# Shaping a minibinder for a Metabacillus acyl-CoA thioesterase

The target is an acyl-CoA thioesterase from Metabacillus.

Target sequence: MLHESFVRTRYFESDVYGHINNVSFFIYLEQARVDFFADNNLHKNQEEWSFVVASAHCDYINQAYVNQNLVIRTYIDHIGRKSIKLKHQIMDQASEELIAEGEVVLVHFNFKTQLSEPLDEELVKKLSTYLA

Starting minibinder: SRYKVKAEIIDALSEGYRSPMIKFSIYDKDTGRMMDQIFPLIILKQLPDDDLELIRPDIDFVLKLLQ

Structure prediction before any mutation:
Amino acid sequence: MLHESFVRTRYFESDVYGHINNVSFFIYLEQARVDFFADNNLHKNQEEWSFVVASAHCDYINQAYVNQNLVIRTYIDHIGRKSIKLKHQIMDQASEELIAEGEVVLVHFNFKTQLSEPLDEELVKKLSTYLA
Amino acid sequence: SRYKVKAEIIDALSEGYRSPMIKFSIYDKDTGRMMDQIFPLIILKQLPDDDLELIRPDIDFVLKLLQ
Repeated sequence: MLHESFVRTRYFESDVYGHINNVSFFIYLEQARVDFFADNNLHKNQEEWSFVVASAHCDYINQAYVNQNLVIRTYIDHIGRKSIKLKHQIMDQASEELIAEGEVVLVHFNFKTQLSEPLDEELVKKLSTYLA
Repeated sequence: SRYKVKAEIIDALSEGYRSPMIKFSIYDKDTGRMMDQIFPLIILKQLPDDDLELIRPDIDFVLKLLQ
């Protein structure tokens, strides 16, 4: 199953050459994660635990431009004991041209203990619907 | 060498908090393509060894390119 999030690029996100700057792509990926967790009700007791970023990666394949409509498709590549790996495809919404690819490793982290914790059974069940 | 690698420490706002991060910008001279790899510095120092194994391939990849 693929999750979809939509972004319209803005002038502030462009460089001097009219291309969307690379840091903006990480912001789009962050928004896609927020949308993914919200749509799946994965926000559970955030005062004790959250998913924290341990690694992020982006491959830049084609340029994006101001006022472009992008779709970000998210699936799960791996569900570990304490972690998940998300993969993202950033596409032009109209043409389906691949713009960039992202990967993020998220760790299930307890802020009170300062330790990672195993994913519980309910979380794994929900996340597994997006496993590819 | 095939890859041009630039490393920088950035003060990035990420997911509602400030965290110092290290960003590796990698240019592939053969294809002309760019990629970025980012690690949070503070969280890496606090992760136990078994959690570090989750990202070790990403770390090893960057370290190999810096040689």

All structures and binding outcomes here are computed predictions, and none comes from an experiment.

## The binder's third strand and helices

The first design puts methionine in place of the binder's Pro48, and predicted affinity is essentially unchanged. Neither residue keeps a lasting contact with the target from this loop. The starting sequence remains the parent, the best design so far and the basis for the next.

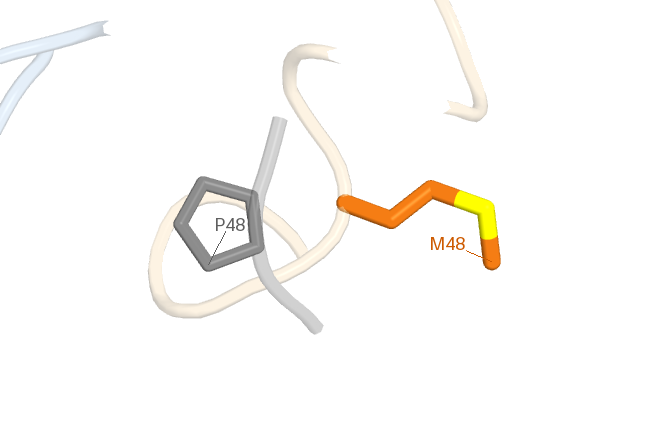
Methionine in place of Pro48, with the old side chain gray and the new one orange; target residues, blue in other close-ups, are too distant to appear. Only one of the repeated predictions is pictured each time, with dashes for its possible hydrogen bonds; the discussion ignores those that don't recur across predictions.

Alanine in place of both Pro40 and Pro48, with asparagine in place of Asp50, brings a large predicted loss. In the parent, Pro40 on the third strand rests against target Ala54, while Asp50 only grazes target Lys82. The variant cannot be placed reliably on the target, so its contacts cannot tell us which substitution is responsible.

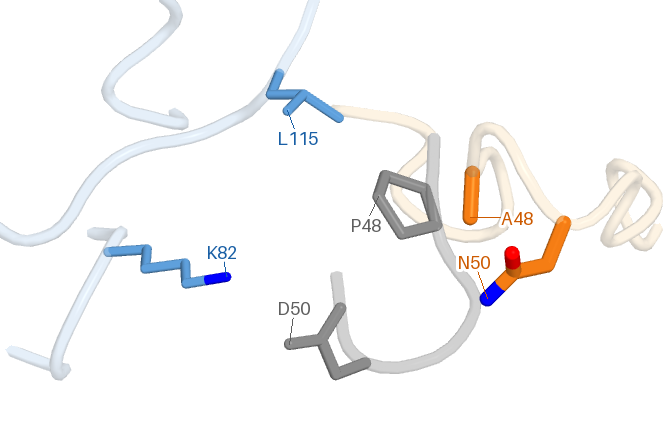
Asparagine in place of Asp50 and alanine in place of Pro48, overlaid on the parent's pose near target Lys82 and Leu115.

With tyrosine in place of Phe39, isoleucine in place of Asp51 and serine in place of Asp58, predicted affinity decreases. Tyr39 adds a hydrogen bond to target His57, and Ile51 meets target Val107. However, the second helix gives up the hydrogen bonds from Asp51 to target Ser116 and from Asp58 to target Ser55, which may outweigh those additions.

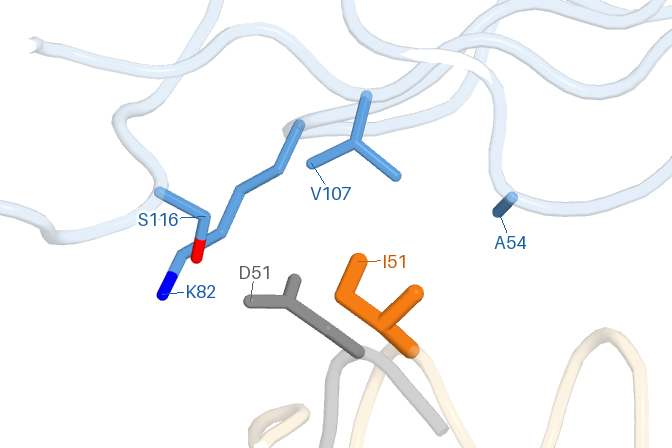
Isoleucine in place of Asp51, with target Ala54, Lys82, Val107 and Ser116.

A design with only isoleucine in place of Pro40 is predicted to bind more weakly. Ile40 hardly reaches target Ala54, and the binder shifts. Its Tyr17 finds target Phe109 and Phe111, but its Met34 loses a backbone hydrogen bond with target Tyr60. A bulky, branched side chain may fit poorly at this point on the strand.

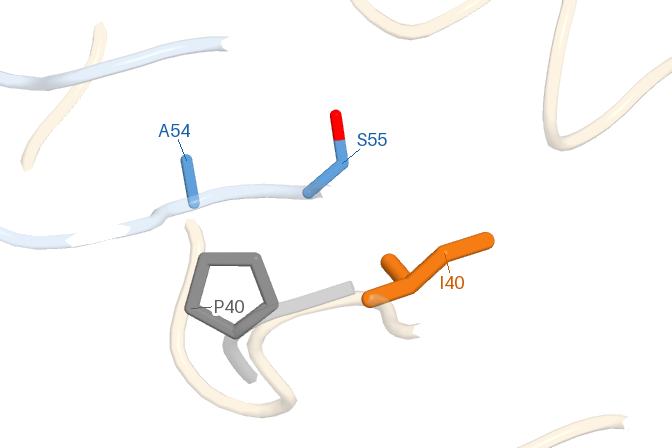
Isoleucine in place of Pro40, beside target Ala54 and Ser55.

Next come serine in place of Met34, valine in place of Ile55 and arginine in place of Asp58. Predicted affinity increases greatly. Where Asp58 bonded to target Ser55, the longer, positive arginine lies against target His57, hydrogen-bonds to it and forms a salt bridge with target Glu103. Ser34 retains the backbone bond to target Tyr60, Val55 still touches target Ser55 and Val105, and the binder's Tyr17 settles against target Phe109 and Phe111. The arginine offers a plausible explanation, but its effect is not isolated. All three substitutions pass into the new parent.

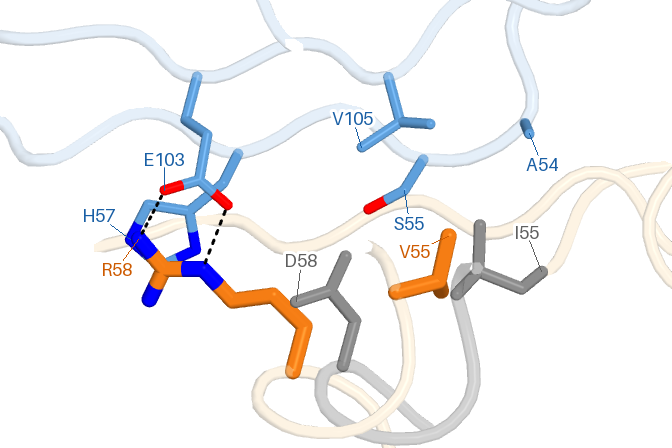
Valine in place of Ile55 and arginine in place of Asp58, with target Ser55, His57, Glu103 and Val105.

## Around target Glu30 and Arg33

Aspartate in place of Ser14 makes predicted affinity much lower. The serine, on the binder's first strand, just brushes target Glu30 and Val53. No dependable bound arrangement emerges for the variant, so we can only infer that this parent struggles to accommodate another negative charge near Glu30.

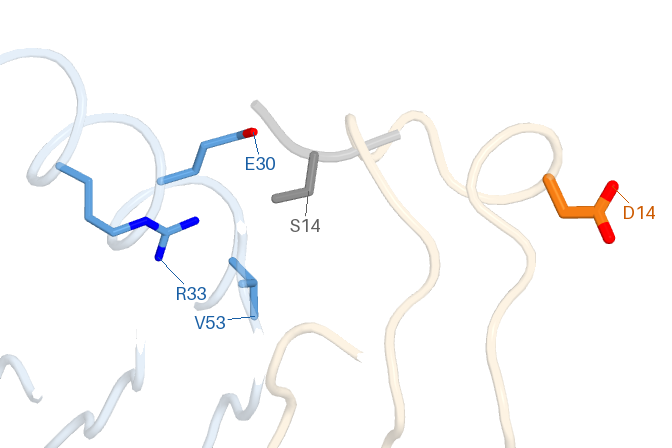
Aspartate in place of Ser14, overlaid on the parent's pose near target Glu30, Arg33 and Val53.

Pairing aspartate in place of Ser14 with serine in place of Arg58 also gives a large predicted loss. Serine cannot reproduce arginine's salt bridge with target Glu103, and the binder's placement is again uncertain. Because Asp14 alone is so damaging here, the cost of removing the arginine remains unknown.

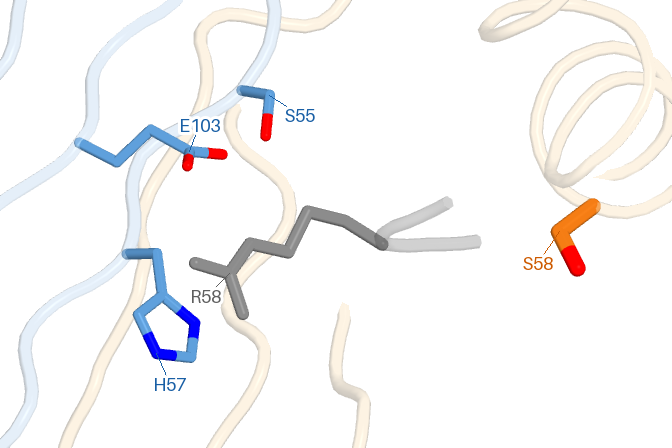
Serine in place of Arg58, overlaid on the parent's pose near target Ser55, His57 and Glu103.

The next design has tyrosine in place of Glu15, aspartate in place of the binder's Arg33 and leucine in place of Val55. It is predicted to bind far more weakly. Loop position 15 trades a salt bridge with target Arg33 for packing against target Phe37. Asp33 makes no stable contact, and Leu55 keeps target Val105 while exchanging target Ser55 for Ala54. The missing charge pair is a likely contributor, though the three effects cannot be separated.

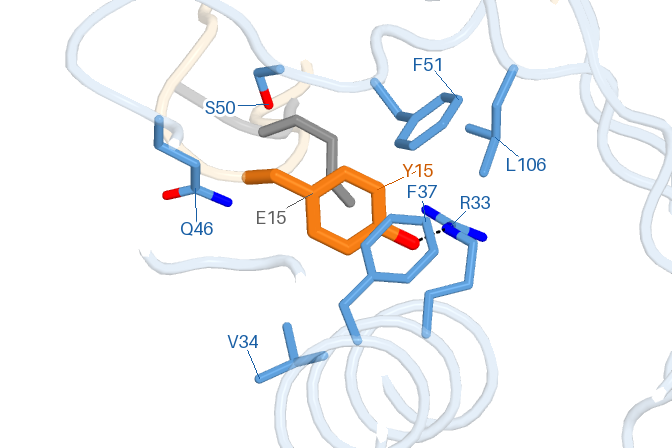
Tyrosine in place of Glu15, with target residues including Arg33, Phe37, Ser50 and Phe51.

## The paired strands and the neighboring loop

With threonine in place of Asp36, predicted affinity is higher. Both residues sit against target Phe26 and Tyr60, hydrogen-bond to that tyrosine and pair with the backbone of target Cys58. Threonine favors strand geometry and carries no charge, so it probably suits this aromatic patch better. Elsewhere, the binder's Glu15, Arg33 and Gln46 gain contact with target Val52, Ile61 and Phe109, respectively. Thr36 is carried forward.

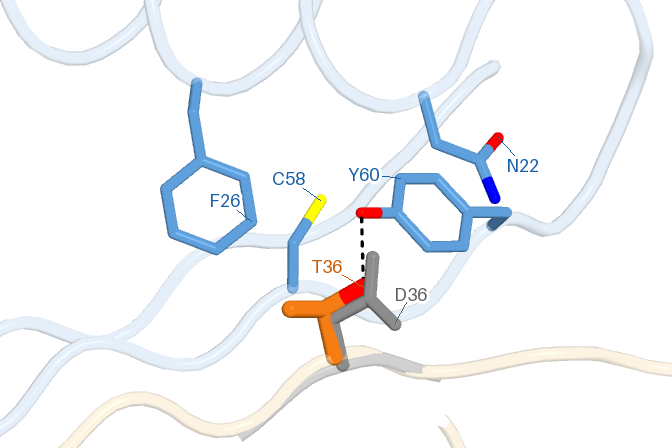
Threonine in place of Asp36, with target Asn22, Phe26, Cys58 and Tyr60.

Glutamate in place of Lys23 and leucine in place of Phe39 leave predicted affinity about level. Position 23, on the second strand, has no persistent target partner, and Leu39 covers target Ser55 as phenylalanine did. The aromatic ring seems dispensable, but the parent stays as it is.

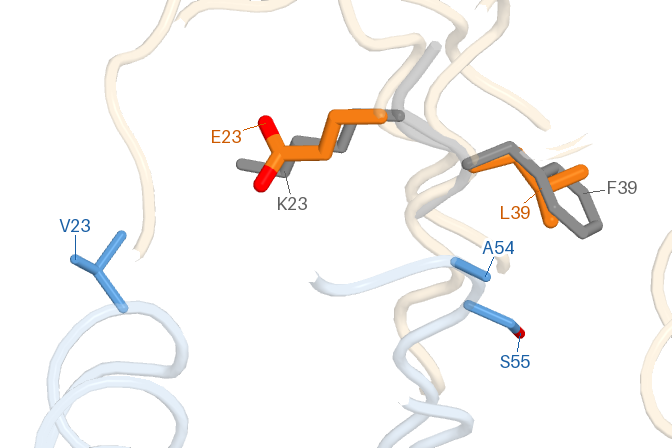
Leucine in place of Phe39 and glutamate in place of Lys23, with target Val23, Ala54 and Ser55.

Aspartate in place of Ser14, now in the parent carrying Thr36, sharply decreases predicted affinity. Serine lightly touches target Glu30, Arg33 and Val53, whereas the variant yields no trustworthy complex. Thr36 apparently does not help the binder accommodate this charge.

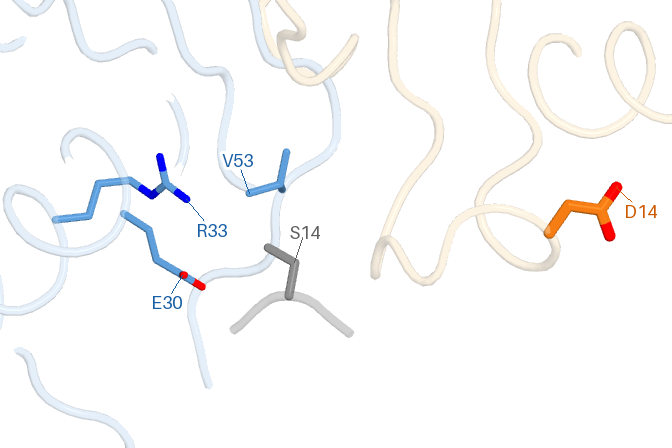
Aspartate in place of Ser14, overlaid on the Thr36 parent's pose beside target Glu30, Arg33 and Val53.

Methionine in place of Glu15, tyrosine in place of Gln37 and lysine in place of Ile42 together produce a predicted loss. Met15 reaches target Phe37 but forfeits the salt bridge to target Arg33. Tyr37 leans on target His57 without glutamine's hydrogen bonds to target Ser55, His57 and the Ala56 backbone. Position 42 stays out of steady contact, making the lost polar interactions the likelier cause.

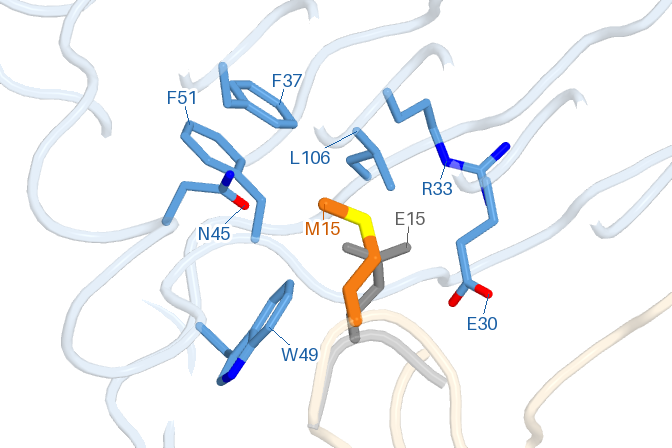
Methionine in place of Glu15, with target residues including Glu30, Arg33, Phe37 and Phe51.

On its own, tyrosine in place of Gln37 makes predicted affinity far lower. The ring touches and hydrogen-bonds to target His57, but the links to target Ser55 and Ala56 disappear, as does the bond from binder Gln46 to target Ser116. This parent seems to depend on glutamine's amide, which can bridge several partners. The contacts do not clearly explain why the preceding triple substitution costs less.

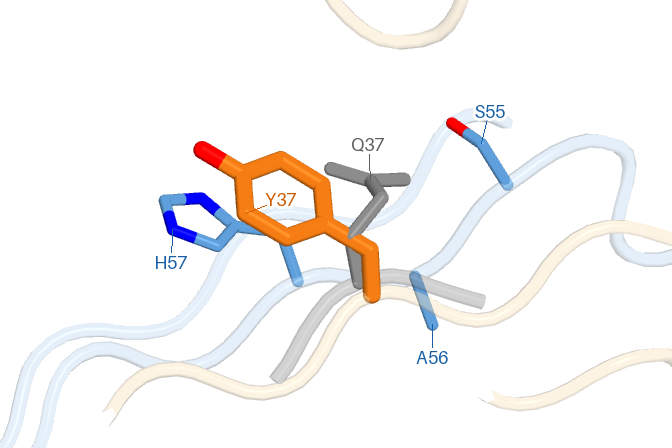
Tyrosine in place of Gln37, facing target Ser55, Ala56 and His57.

## The target's sheet, face and edge

Lysine in place of Glu15 and alanine in place of Ile43 cause a large predicted loss. Lysine brings a positive charge where glutamate paired with target Arg33. Alanine removes most of a first-helix side chain that covered target Val52, Val53, Ala54, Val107 and Phe109. Either could be costly, and the variant's position on the target is too uncertain to say more.

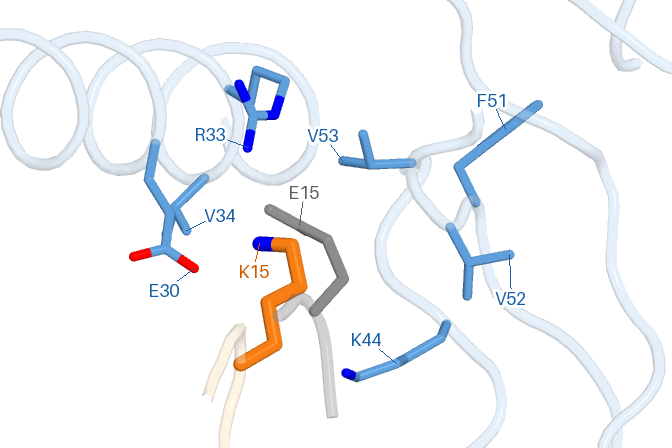
Lysine in place of Glu15, overlaid on the parent's pose near target Glu30, Arg33, Phe51 and Val52.

With asparagine in place of Pro40 and methionine in place of Leu54, the design is predicted to bind more tightly. Unlike proline, asparagine has a backbone NH, and Asn40 extends the strand pairing through a backbone hydrogen bond with target Ala54. On the second helix, Met54 keeps leucine's contact with target His78 and spreads across target Ser83, Lys85 and Val105. Either or both may account for the gain, and both enter the parent.

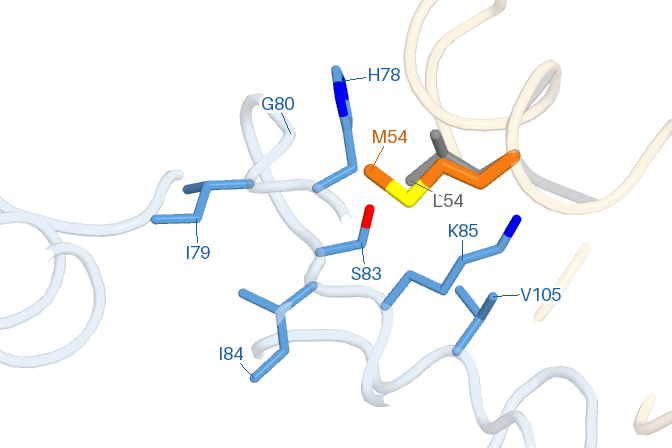
Methionine in place of Leu54, with target residues including His78, Ser83, Lys85 and Val105.

Tyrosine in place of Gln37, combined with leucine in place of Ile38, leaves predicted affinity about the same. Tyr37 again trades glutamine's network for contact with target His57. Leu38 preserves the contact with target Phe26 and the backbone bond to target Ala56, and now also nestles against that alanine. This packing, or the parent's Asn40 and Met54, may offset the tyrosine's earlier cost. Neither substitution is kept.

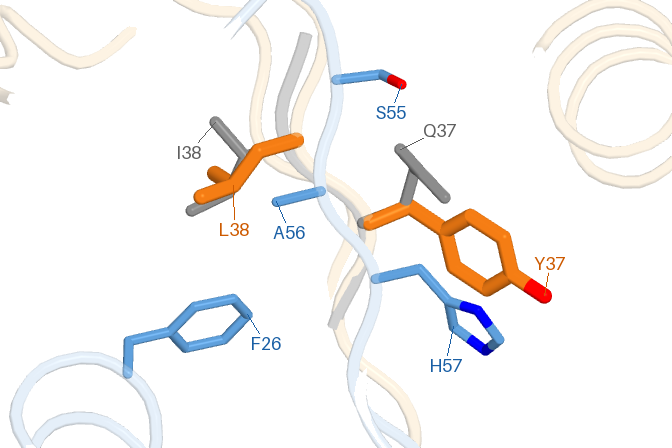
Leucine in place of Ile38 and tyrosine in place of Gln37, with target Phe26, Ser55, Ala56 and His57.

Aspartate in place of Ser14, together with leucine in place of Ile38, brings no appreciable change in predicted affinity. Asp14 sits near the like charge of target Glu30, yet it contacts target Val53 and hydrogen-bonds to its backbone. Leu38 again adds packing against target Ala56. The aspartate's cost therefore appears to depend on context, although Leu38, Asn40 and Met54 cannot be told apart as sources of this tolerance. The parent is retained.

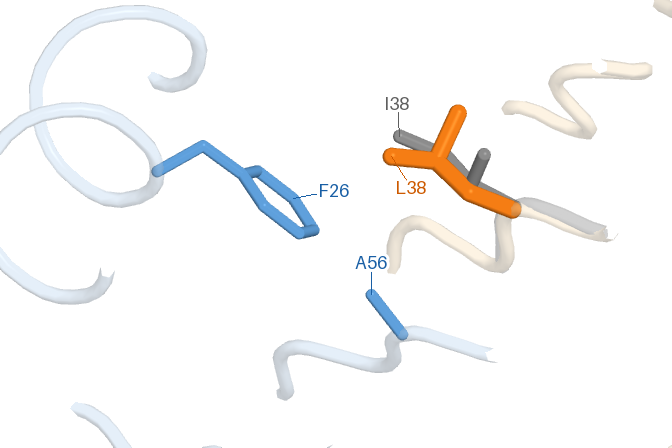
Leucine in place of Ile38, beside target Phe26 and Ala56.

## The whole interface

The best design carries Ser34, Thr36, Asn40, Met54, Val55 and Arg58. Its interface is modelled with confidence, and it is predicted to bind far more tightly than the starting minibinder.

Final sequence: SRYKVKAEIIDALSEGYRSPMIKFSIYDKDTGRSMTQIFNLIILKQLPDDDLEMVRPRIDFVLKLLQ

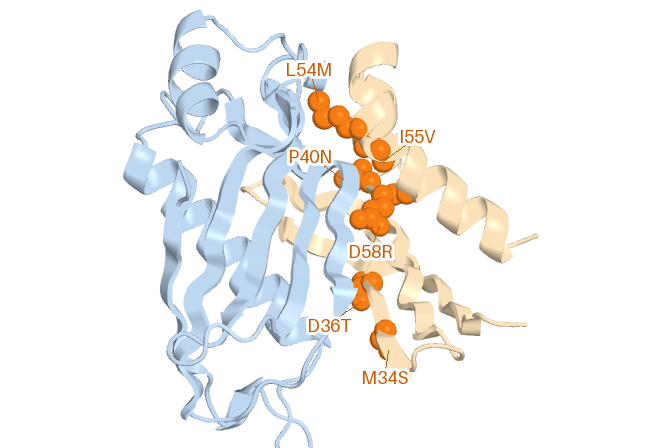
The final complex, with the target pale blue, the binder pale orange and side chains that differ from the start as orange spheres.

The predictions favor a binder strand, residues 34 to 40, whose backbone pairs with target Tyr60, Cys58, Ala56 and Ala54. Along it, they prefer threonine to aspartate at 36, accept isoleucine or leucine at 38 and phenylalanine or leucine at 39, and support hydrogen-bonding glutamine at 37. Asparagine at 40 is favored in combination with methionine at 54.

Around that strand, the favored designs cover the target's nonpolar surface with binder Tyr17, Ile43, Met54 and Val55, while binder Asp51 hydrogen-bonds to the target's Arg81 to Ser83 stretch. They also match charges, with binder Glu15 opposite target Arg33 and binder Arg58 opposite target Glu103.

The predictions argue against isoleucine at 40 and, on the evidence of combined substitutions only, against removing the acid at 15 or shrinking Ile43. Aspartate at 14 and tyrosine at 37 are best avoided too: each brings a large predicted loss alone, and merely breaks even alongside Leu38, Asn40 and Met54.